# An antibody Fv against a Massilimicrobiota SpoVG family protein

A tyrosine on one of the target's strands meets both chains of the starting antibody, beside a helix rich in charged side chains. The target is a SpoVG family protein from Massilimicrobiota, possibly a single domain of it. Every structure and binding outcome here is computed, not measured.

Target: MIDTIKITKVYHGGSLKASATLTIGGVLALHDIKIIEKENGYFIAMPSQLIKGEYRDIYHPISAPARQVFENLLLRCVEDLMQSQESSLFYQCQNTNIPFLDLTYDDFQIVNQS

Starting Fv: VH: QVQLQESGPGLVKPSETLSLTCTVSGGSISSGIDDWGWIRQPPGKGLEWIGSIYYRGKTNYNPSLKSRVTISVDTSKNQFSLKMNSMTAADTAVYYCARLGLTILRGRPSKLTRDFDYWGQGTLVTVSS VL: QSALTQPPSVSGAPGQRVAISCTGSSANIIKKRYIHWYQQLPRTAPKLLIYGNNERPSGVPDRFSGSQSGTSASLVITGLQPEDEADYFCQSYYRSTYVVVFGTGTKVTVL

Here is the predicted structure of the unmutated complex.
Amino acid sequence: MIDTIKITKVYHGGSLKASATLTIGGVLALHDIKIIEKENGYFIAMPSQLIKGEYRDIYHPISAPARQVFENLLLRCVEDLMQSQESSLFYQCQNTNIPFLDLTYDDFQIVNQS
Amino acid sequence: QVQLQESGPGLVKPSETLSLTCTVSGGSISSGIDDWGWIRQPPGKGLEWIGSIYYRGKTNYNPSLKSRVTISVDTSKNQFSLKMNSMTAADTAVYYCARLGLTILRGRPSKLTRDFDYWGQGTLVTVSS
Amino acid sequence: QSALTQPPSVSGAPGQRVAISCTGSSANIIKKRYIHWYQQLPRTAPKLLIYGNNERPSGVPDRFSGSQSGTSASLVITGLQPEDEADYFCQSYYRSTYVVVFGTGTKVTVL
């Protein structure tokens, strides 16, 4: 269950164009999700560490359907961000009872962070 | 299903301003990431993109028309509008409103593009002196 | 400038194959761009026929297919039917500038 999404522009980061933070169940925050631009598209890179010369995710979706939910949400949020004049956008889920696999972009509204 | 309907005058005098409105039903302009566009087609000729608007107000225009076009959105009425100044006979066309939807093509990386997936019926605008 | 050029017309007999090209004014205009195709039946609004070079929306018959190679895109109609007689337009989208470009249009005539 994702409660909030914060997505922020990264200036002068080359192909890294934005980063995102999610809150989960009102109790956890997942930081440092990277949005990397390539070939008219984006990679959504989960938080990772360099281990033995390879980057390995330390937090990641464990199924293809879960990864699709993450990608569907964040690809739309980054498109909003890049079309806006603001340096960051904040989203709040409008219904806290939606199962993770049923979450869509339309379940969120852009809000002012207090 | 999303539906779009153009409204406005069918006749405009030369040098005057065209004003058209598109009413969206079966969906909300403010609930999606889609852009909302205007396209025209002179009789017997091809399609020309005029411009589009992101529901939070950012506009993008065809560079060849930019100096005389304004597109706006009214989310409370679920409408977006076109104003085109200095109309001439060359501007006689069918004017369409359409949704410029975000298309995500799954891959590594996932690729993004836009296409017009819902169209209004079109309204003929004649510029006559 | 950033026009997409199509042949003005193509024709074929029922059951035949026709192809419509969509070519940019330079090779780089088409390269790494996605091409979408619209069918416009007489006196109607355009309808999305192919998106993302080769994807069909629900309800579009599989006799319509699309492809792209670095300098051009192509729409192919196999098993040509009388109801396929229409105008066809390609379209590209430039994400860096948010610009939309339509092709010049092709009239398909069924003989």

Numbering runs sequentially along each chain. Binder residues are marked heavy or light, and each mutant is compared with the template, the best design so far.

## The target's Y42 strand and neighboring helix

Heavy L112V with light K32S leaves the Fv a much weaker binder in prediction. In the template, heavy L112 rests against target Y42, and light K32 makes a backbone hydrogen bond to target N40. The mutant has no reliable pose. Shorter, β-branched valine may fit poorly beside the tyrosine, but the mutations are not separated.

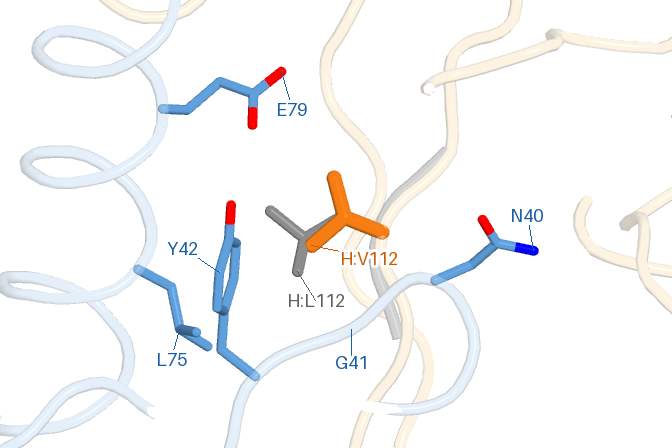
Heavy L112V laid onto the template's pose near target N40, Y42 and E79, with the old side chain gray, the new one orange and target residues blue. Throughout, dashed lines are the polar contacts of just the one model drawn; the discussion ignores those that don't recur across predictions.

Heavy D35N/R106P is predicted to make the Fv bind better. Heavy N35 keeps the hydrogen bond to target Q83 and sheds a negative charge near an acidic helix. Heavy R106 pairs with target E71 and hydrogen-bonds to N72, but also lies near the positive R76. Proline gives up all of this, and heavy I33 loses contact with target E79. Less repulsion or a stiffer CDR-H3 could outweigh those losses. This mutant becomes the template.

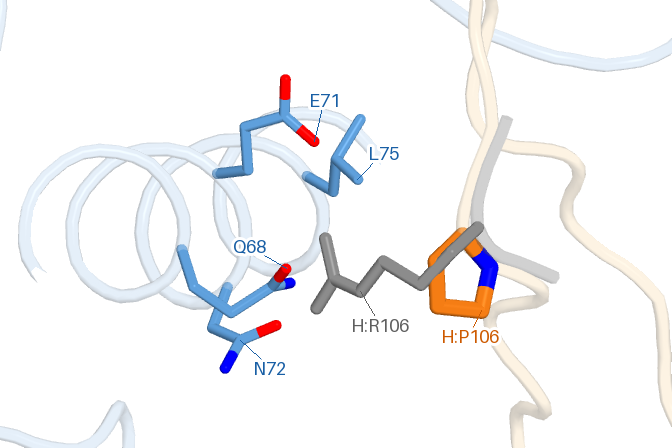
Heavy R106P beside target Q68, E71, N72 and L75.

The heavy N35S/K111R mutant's modelled grip is looser than before. Serine only grazes target Q83, apparently too short for the hydrogen bond that aspartate and asparagine both make. Heavy R111 keeps the salt bridge to target E39 but leans on N40 instead of E39. The lost hydrogen bond is a plausible cost, though either mutation could contribute. The template stands.

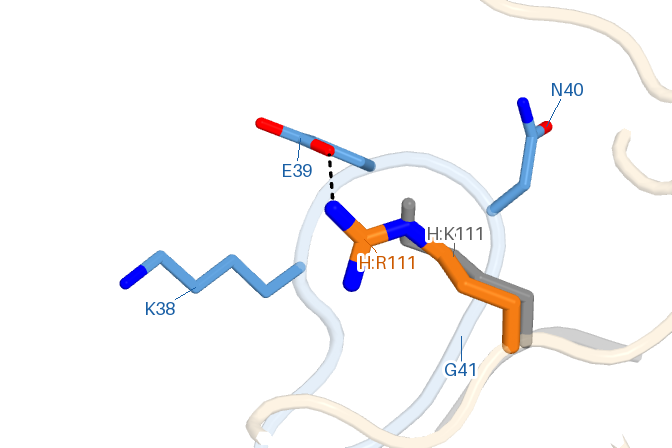
Heavy K111R beside target K38, E39 and N40.

Heavy I33V/D115N with light V99I yields a stronger predicted binder. Heavy V33 retains isoleucine's contacts with target R76 and Y105 and adds E79, so the smaller side chain may sit more snugly on the helix. Heavy 115 and light 99 have no lasting target contact before or after, although removing an aspartate could suit this acidic surface. All three mutations carry forward.

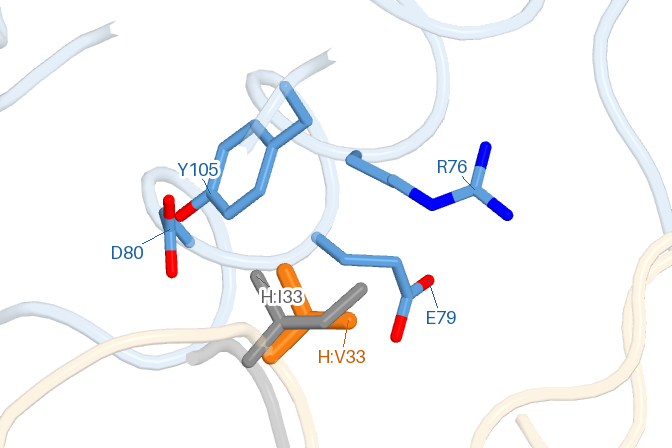
Heavy I33V among target R76, E79, D80 and Y105.

## CDR-L1 and the target's N40 loop

Light K32A/R33T makes the Fv bind far worse in the model. The backbone hydrogen bond from light 32 to target N40 disappears, as does light R33's faint contact with that residue. The pose shifts, and heavy L112 comes away from target E79. Removing both positive charges near the acidic E37 and E39 of the target may unsettle the docking. Neither mutation is kept.

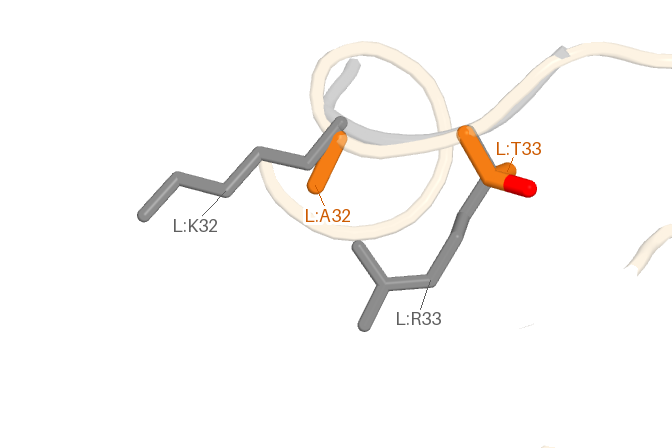
Light K32A/R33T, with the old binder laid onto the new pose and no target residue near enough to draw.

With heavy G101E and light K32A, the predicted grip is looser. Light A32 preserves the backbone bond to target N40 here, so that bond does not require lysine. Heavy 101 makes no persistent target contact as either residue, and the contacts leave the decline unexplained. Glutamate might restrict CDR-H3 or add unwelcome negative charge. The template is unchanged.

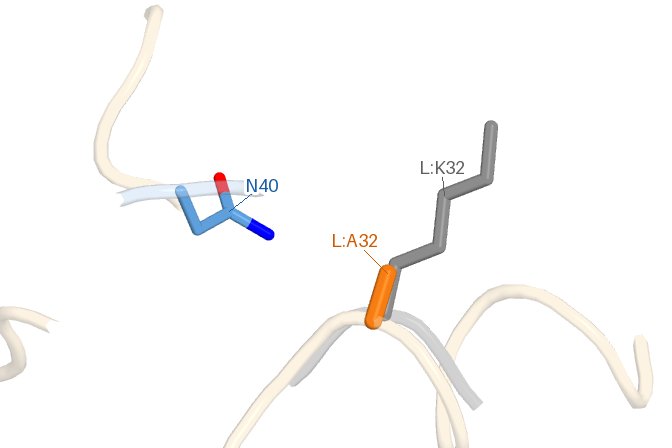
Light K32A beside target N40.

## Heavy-chain loops across the helix and strand

Heavy V33M/R108Q leaves the Fv a weaker binder by prediction. Heavy M33 covers target R76, E79 and Y105 as valine does, and gains a backbone hydrogen bond to Q83. Heavy Q108 removes a like-charge pairing with target R67 and brushes F43 and E71. Both changes look harmless or helpful, so the contacts do not account for the result. The pair is dropped.

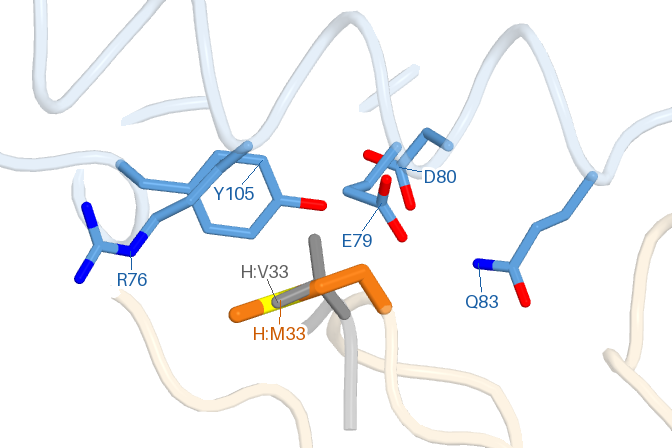
Heavy V33M among target R76, E79, Q83 and Y105.

Heavy P109Q/L112P is expected to make binding much worse, and no trustworthy pose emerges. In the template, heavy P109 nestles against target K38, Y42 and F43. Heavy L112 lies against target G41, Y42 and E79, and its backbone hydrogen-bonds to that of N40. Proline at heavy 112 has no amide hydrogen and constrains the backbone, which could disrupt this pairing. Glutamine's share is unknown, and the template stays.

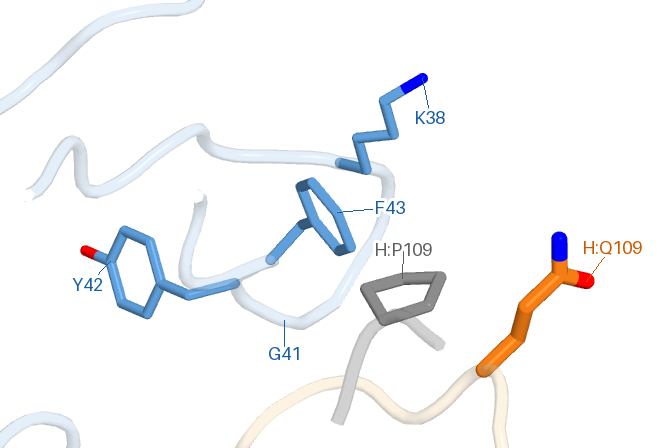
Heavy P109Q laid onto the template's pose near target K38, Y42 and F43.

The heavy L102A/I104F mutant's computed grip is far looser, and it docks differently. Alanine loses leucine's contact with target E79. Heavy 104 moves from target L75 and R76 to R76 and Y105. The original aliphatic pair probably fits the helix, including the hydrocarbon stems of its charged residues, better than a methyl group and a rigid ring. That pair is retained.

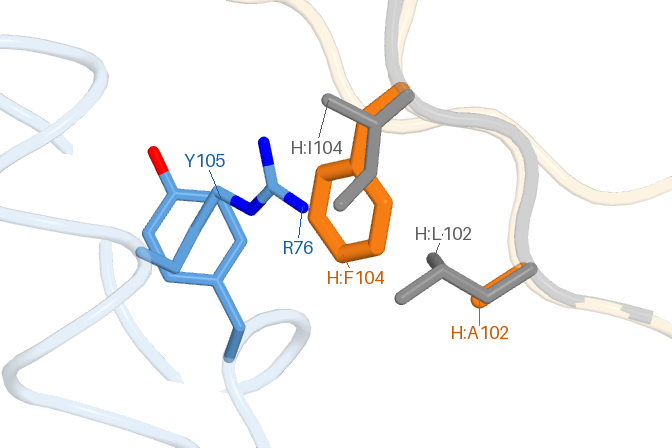
Heavy L102A/I104F near target R76 and Y105, with the old binder laid onto the new pose.

Heavy R56K/L112G gives a much weaker predicted binder with no dependable pose. In the template, heavy R56 forms a salt bridge with target E86 and touches I110. Lysine keeps the charge but lacks the broad guanidinium group. Glycine removes the leucine that lies against target Y42 and E79. Every replacement of heavy L112 loses the pose, which suggests it is an anchor, though it is never mutated alone. The mutant is discarded.

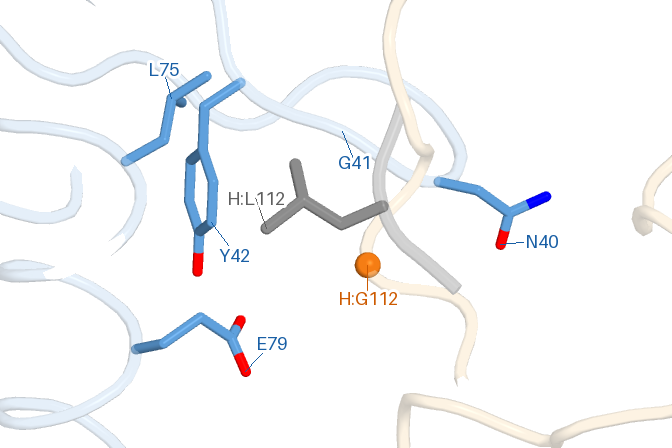
Heavy L112G laid onto the template's pose near target N40, G41, Y42 and E79.

## CDR-H1 and CDR-L1

Heavy D34N with light K32A is predicted to improve binding. Heavy 34 has no stable target contact in either form, and light 32 loses its backbone bond to target N40, so the new contacts offer no explanation. Removing another negative charge may help against an acidic site. Light K32A also occurs in poorer mutants, suggesting that its companion mutations matter. This mutant becomes the template.

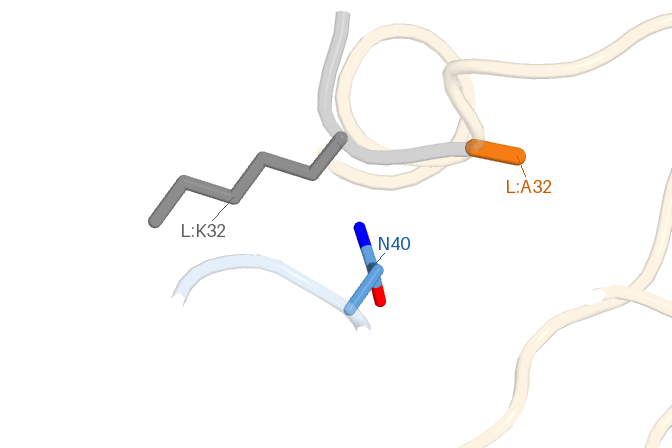
Light K32A near target N40.

## The helix around target E79 and D80

The heavy R56S/L102R mutant's predicted grip is much looser, with no credible pose. In this template, heavy R56 pairs with target D80 and lies against S84 and L89, a reach serine cannot match. Arginine at heavy 102 might seem suited to target E79, but it also brings bulk and charge toward R76. Neither mutation carries forward.

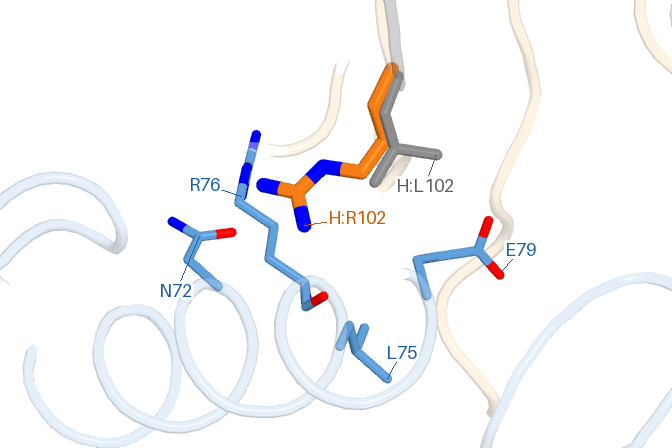
Heavy L102R laid onto the template's pose near target L75, R76 and E79.

Heavy S31K/R56V/L102Y leaves the Fv a weaker binder in the model. Heavy 31 loses a marginal contact with target D106, and heavy V56 forfeits the D80 salt bridge, only skimming Q83. Heavy Y102 hydrogen-bonds to the target L75 backbone and touches R76 and E79, while heavy V33 and R114 also gain helix contacts. However, heavy P109 and S110 let go of target Y42, and heavy K111 no longer rests against E39. Gains on the helix seem to come at the strand's expense. The template holds.

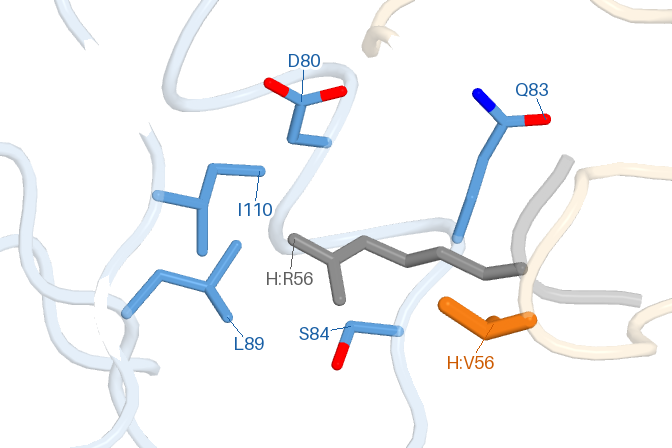
Heavy R56V near target D80, Q83, S84 and L89.

Heavy V33N/Y54K/L102A is predicted to make binding far worse, and the pose is uncertain. In the template, heavy V33 sits among target R76, E79, D80 and Y105. Heavy Y54 hydrogen-bonds to target D80 and covers Q83, while heavy L102 touches E79. Replacing all three strips away hydrophobic and aromatic surface, for which a lysine near target D80 apparently cannot compensate. None is kept.

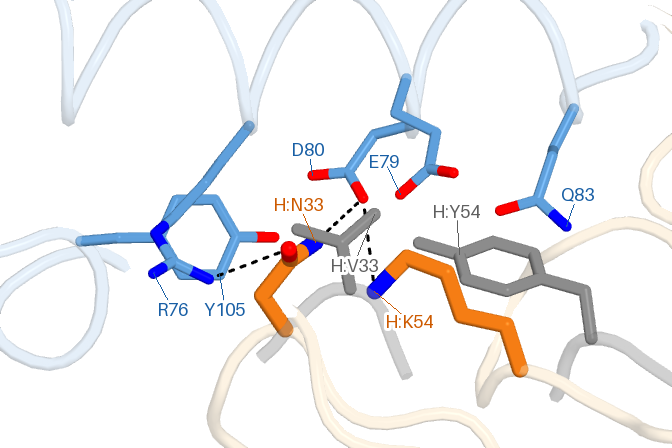
Heavy V33N/Y54K near target R76, E79, D80, Q83 and Y105.

## The CDR-H3 contact with target Y42

The heavy P109G, light K31N mutant's modelled grip is about the same as before. Glycine gives up proline's contacts with target K38, Y42 and F43, and light 31 goes from a backbone bond with target N40 to a glancing touch. Heavy K111 loses target E39, and light R95 no longer rests against Y42. In exchange, heavy S110 gains a hydrogen bond to the target Y42 backbone, and both it and heavy L112 reach L75. The loop seems to find an equivalent fit, and the template stays.

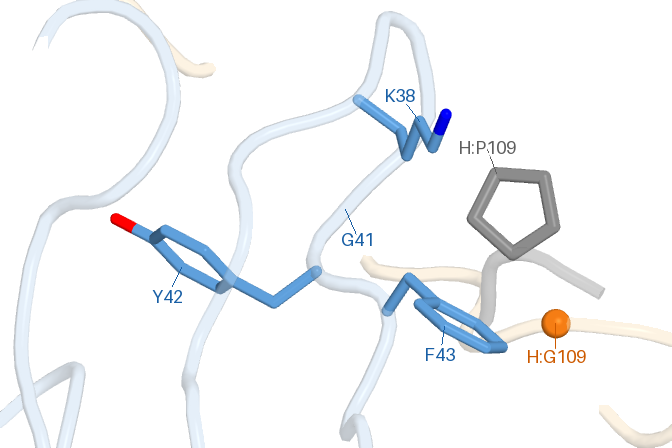
Heavy P109G near target K38, Y42 and F43.

## What the target wants

The best design carries heavy I33V/D34N/D35N/R106P/D115N and light K32A/V99I. It is predicted to bind far better than the start, with a confidently modelled interface.

Final Fv: VH: QVQLQESGPGLVKPSETLSLTCTVSGGSISSGVNNWGWIRQPPGKGLEWIGSIYYRGKTNYNPSLKSRVTISVDTSKNQFSLKMNSMTAADTAVYYCARLGLTILPGRPSKLTRNFDYWGQGTLVTVSS VL: QSALTQPPSVSGAPGQRVAISCTGSSANIIKARYIHWYQQLPRTAPKLLIYGNNERPSGVPDRFSGSQSGTSASLVITGLQPEDEADYFCQSYYRSTYIVVFGTGTKVTVL

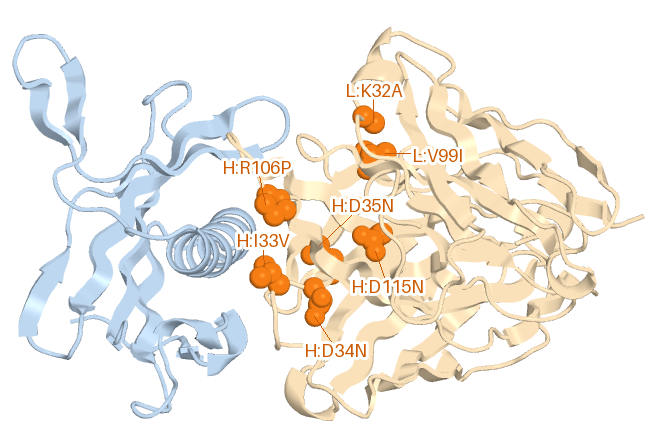
The final complex, with the target pale blue, the binder pale orange and side chains that differ from the start as orange spheres.

Along the target's N40–Y42 segment, the predictions favor backbone pairing through heavy S110 and L112, with leucine lying against the tyrosine. Along the helix, they favor aliphatic side chains at heavy V33, L102 and I104, tyrosine at heavy 54, and asparagine at heavy 35 to reach target Q83. Positive residues meet the target's acids: heavy R56 at D80, heavy K111 at E39, heavy R114 at E79, and light R95 at E37 and E79.

Each predicted improvement replaces a heavy-chain aspartate with asparagine, whereas heavy P109 and light K32 appear replaceable in some combinations. The predictions argue against replacing heavy L112, L102 or R56, adding negative charge at heavy 101, or removing both light K32 and R33. Because mutations always arrive together, these preferences remain inferences.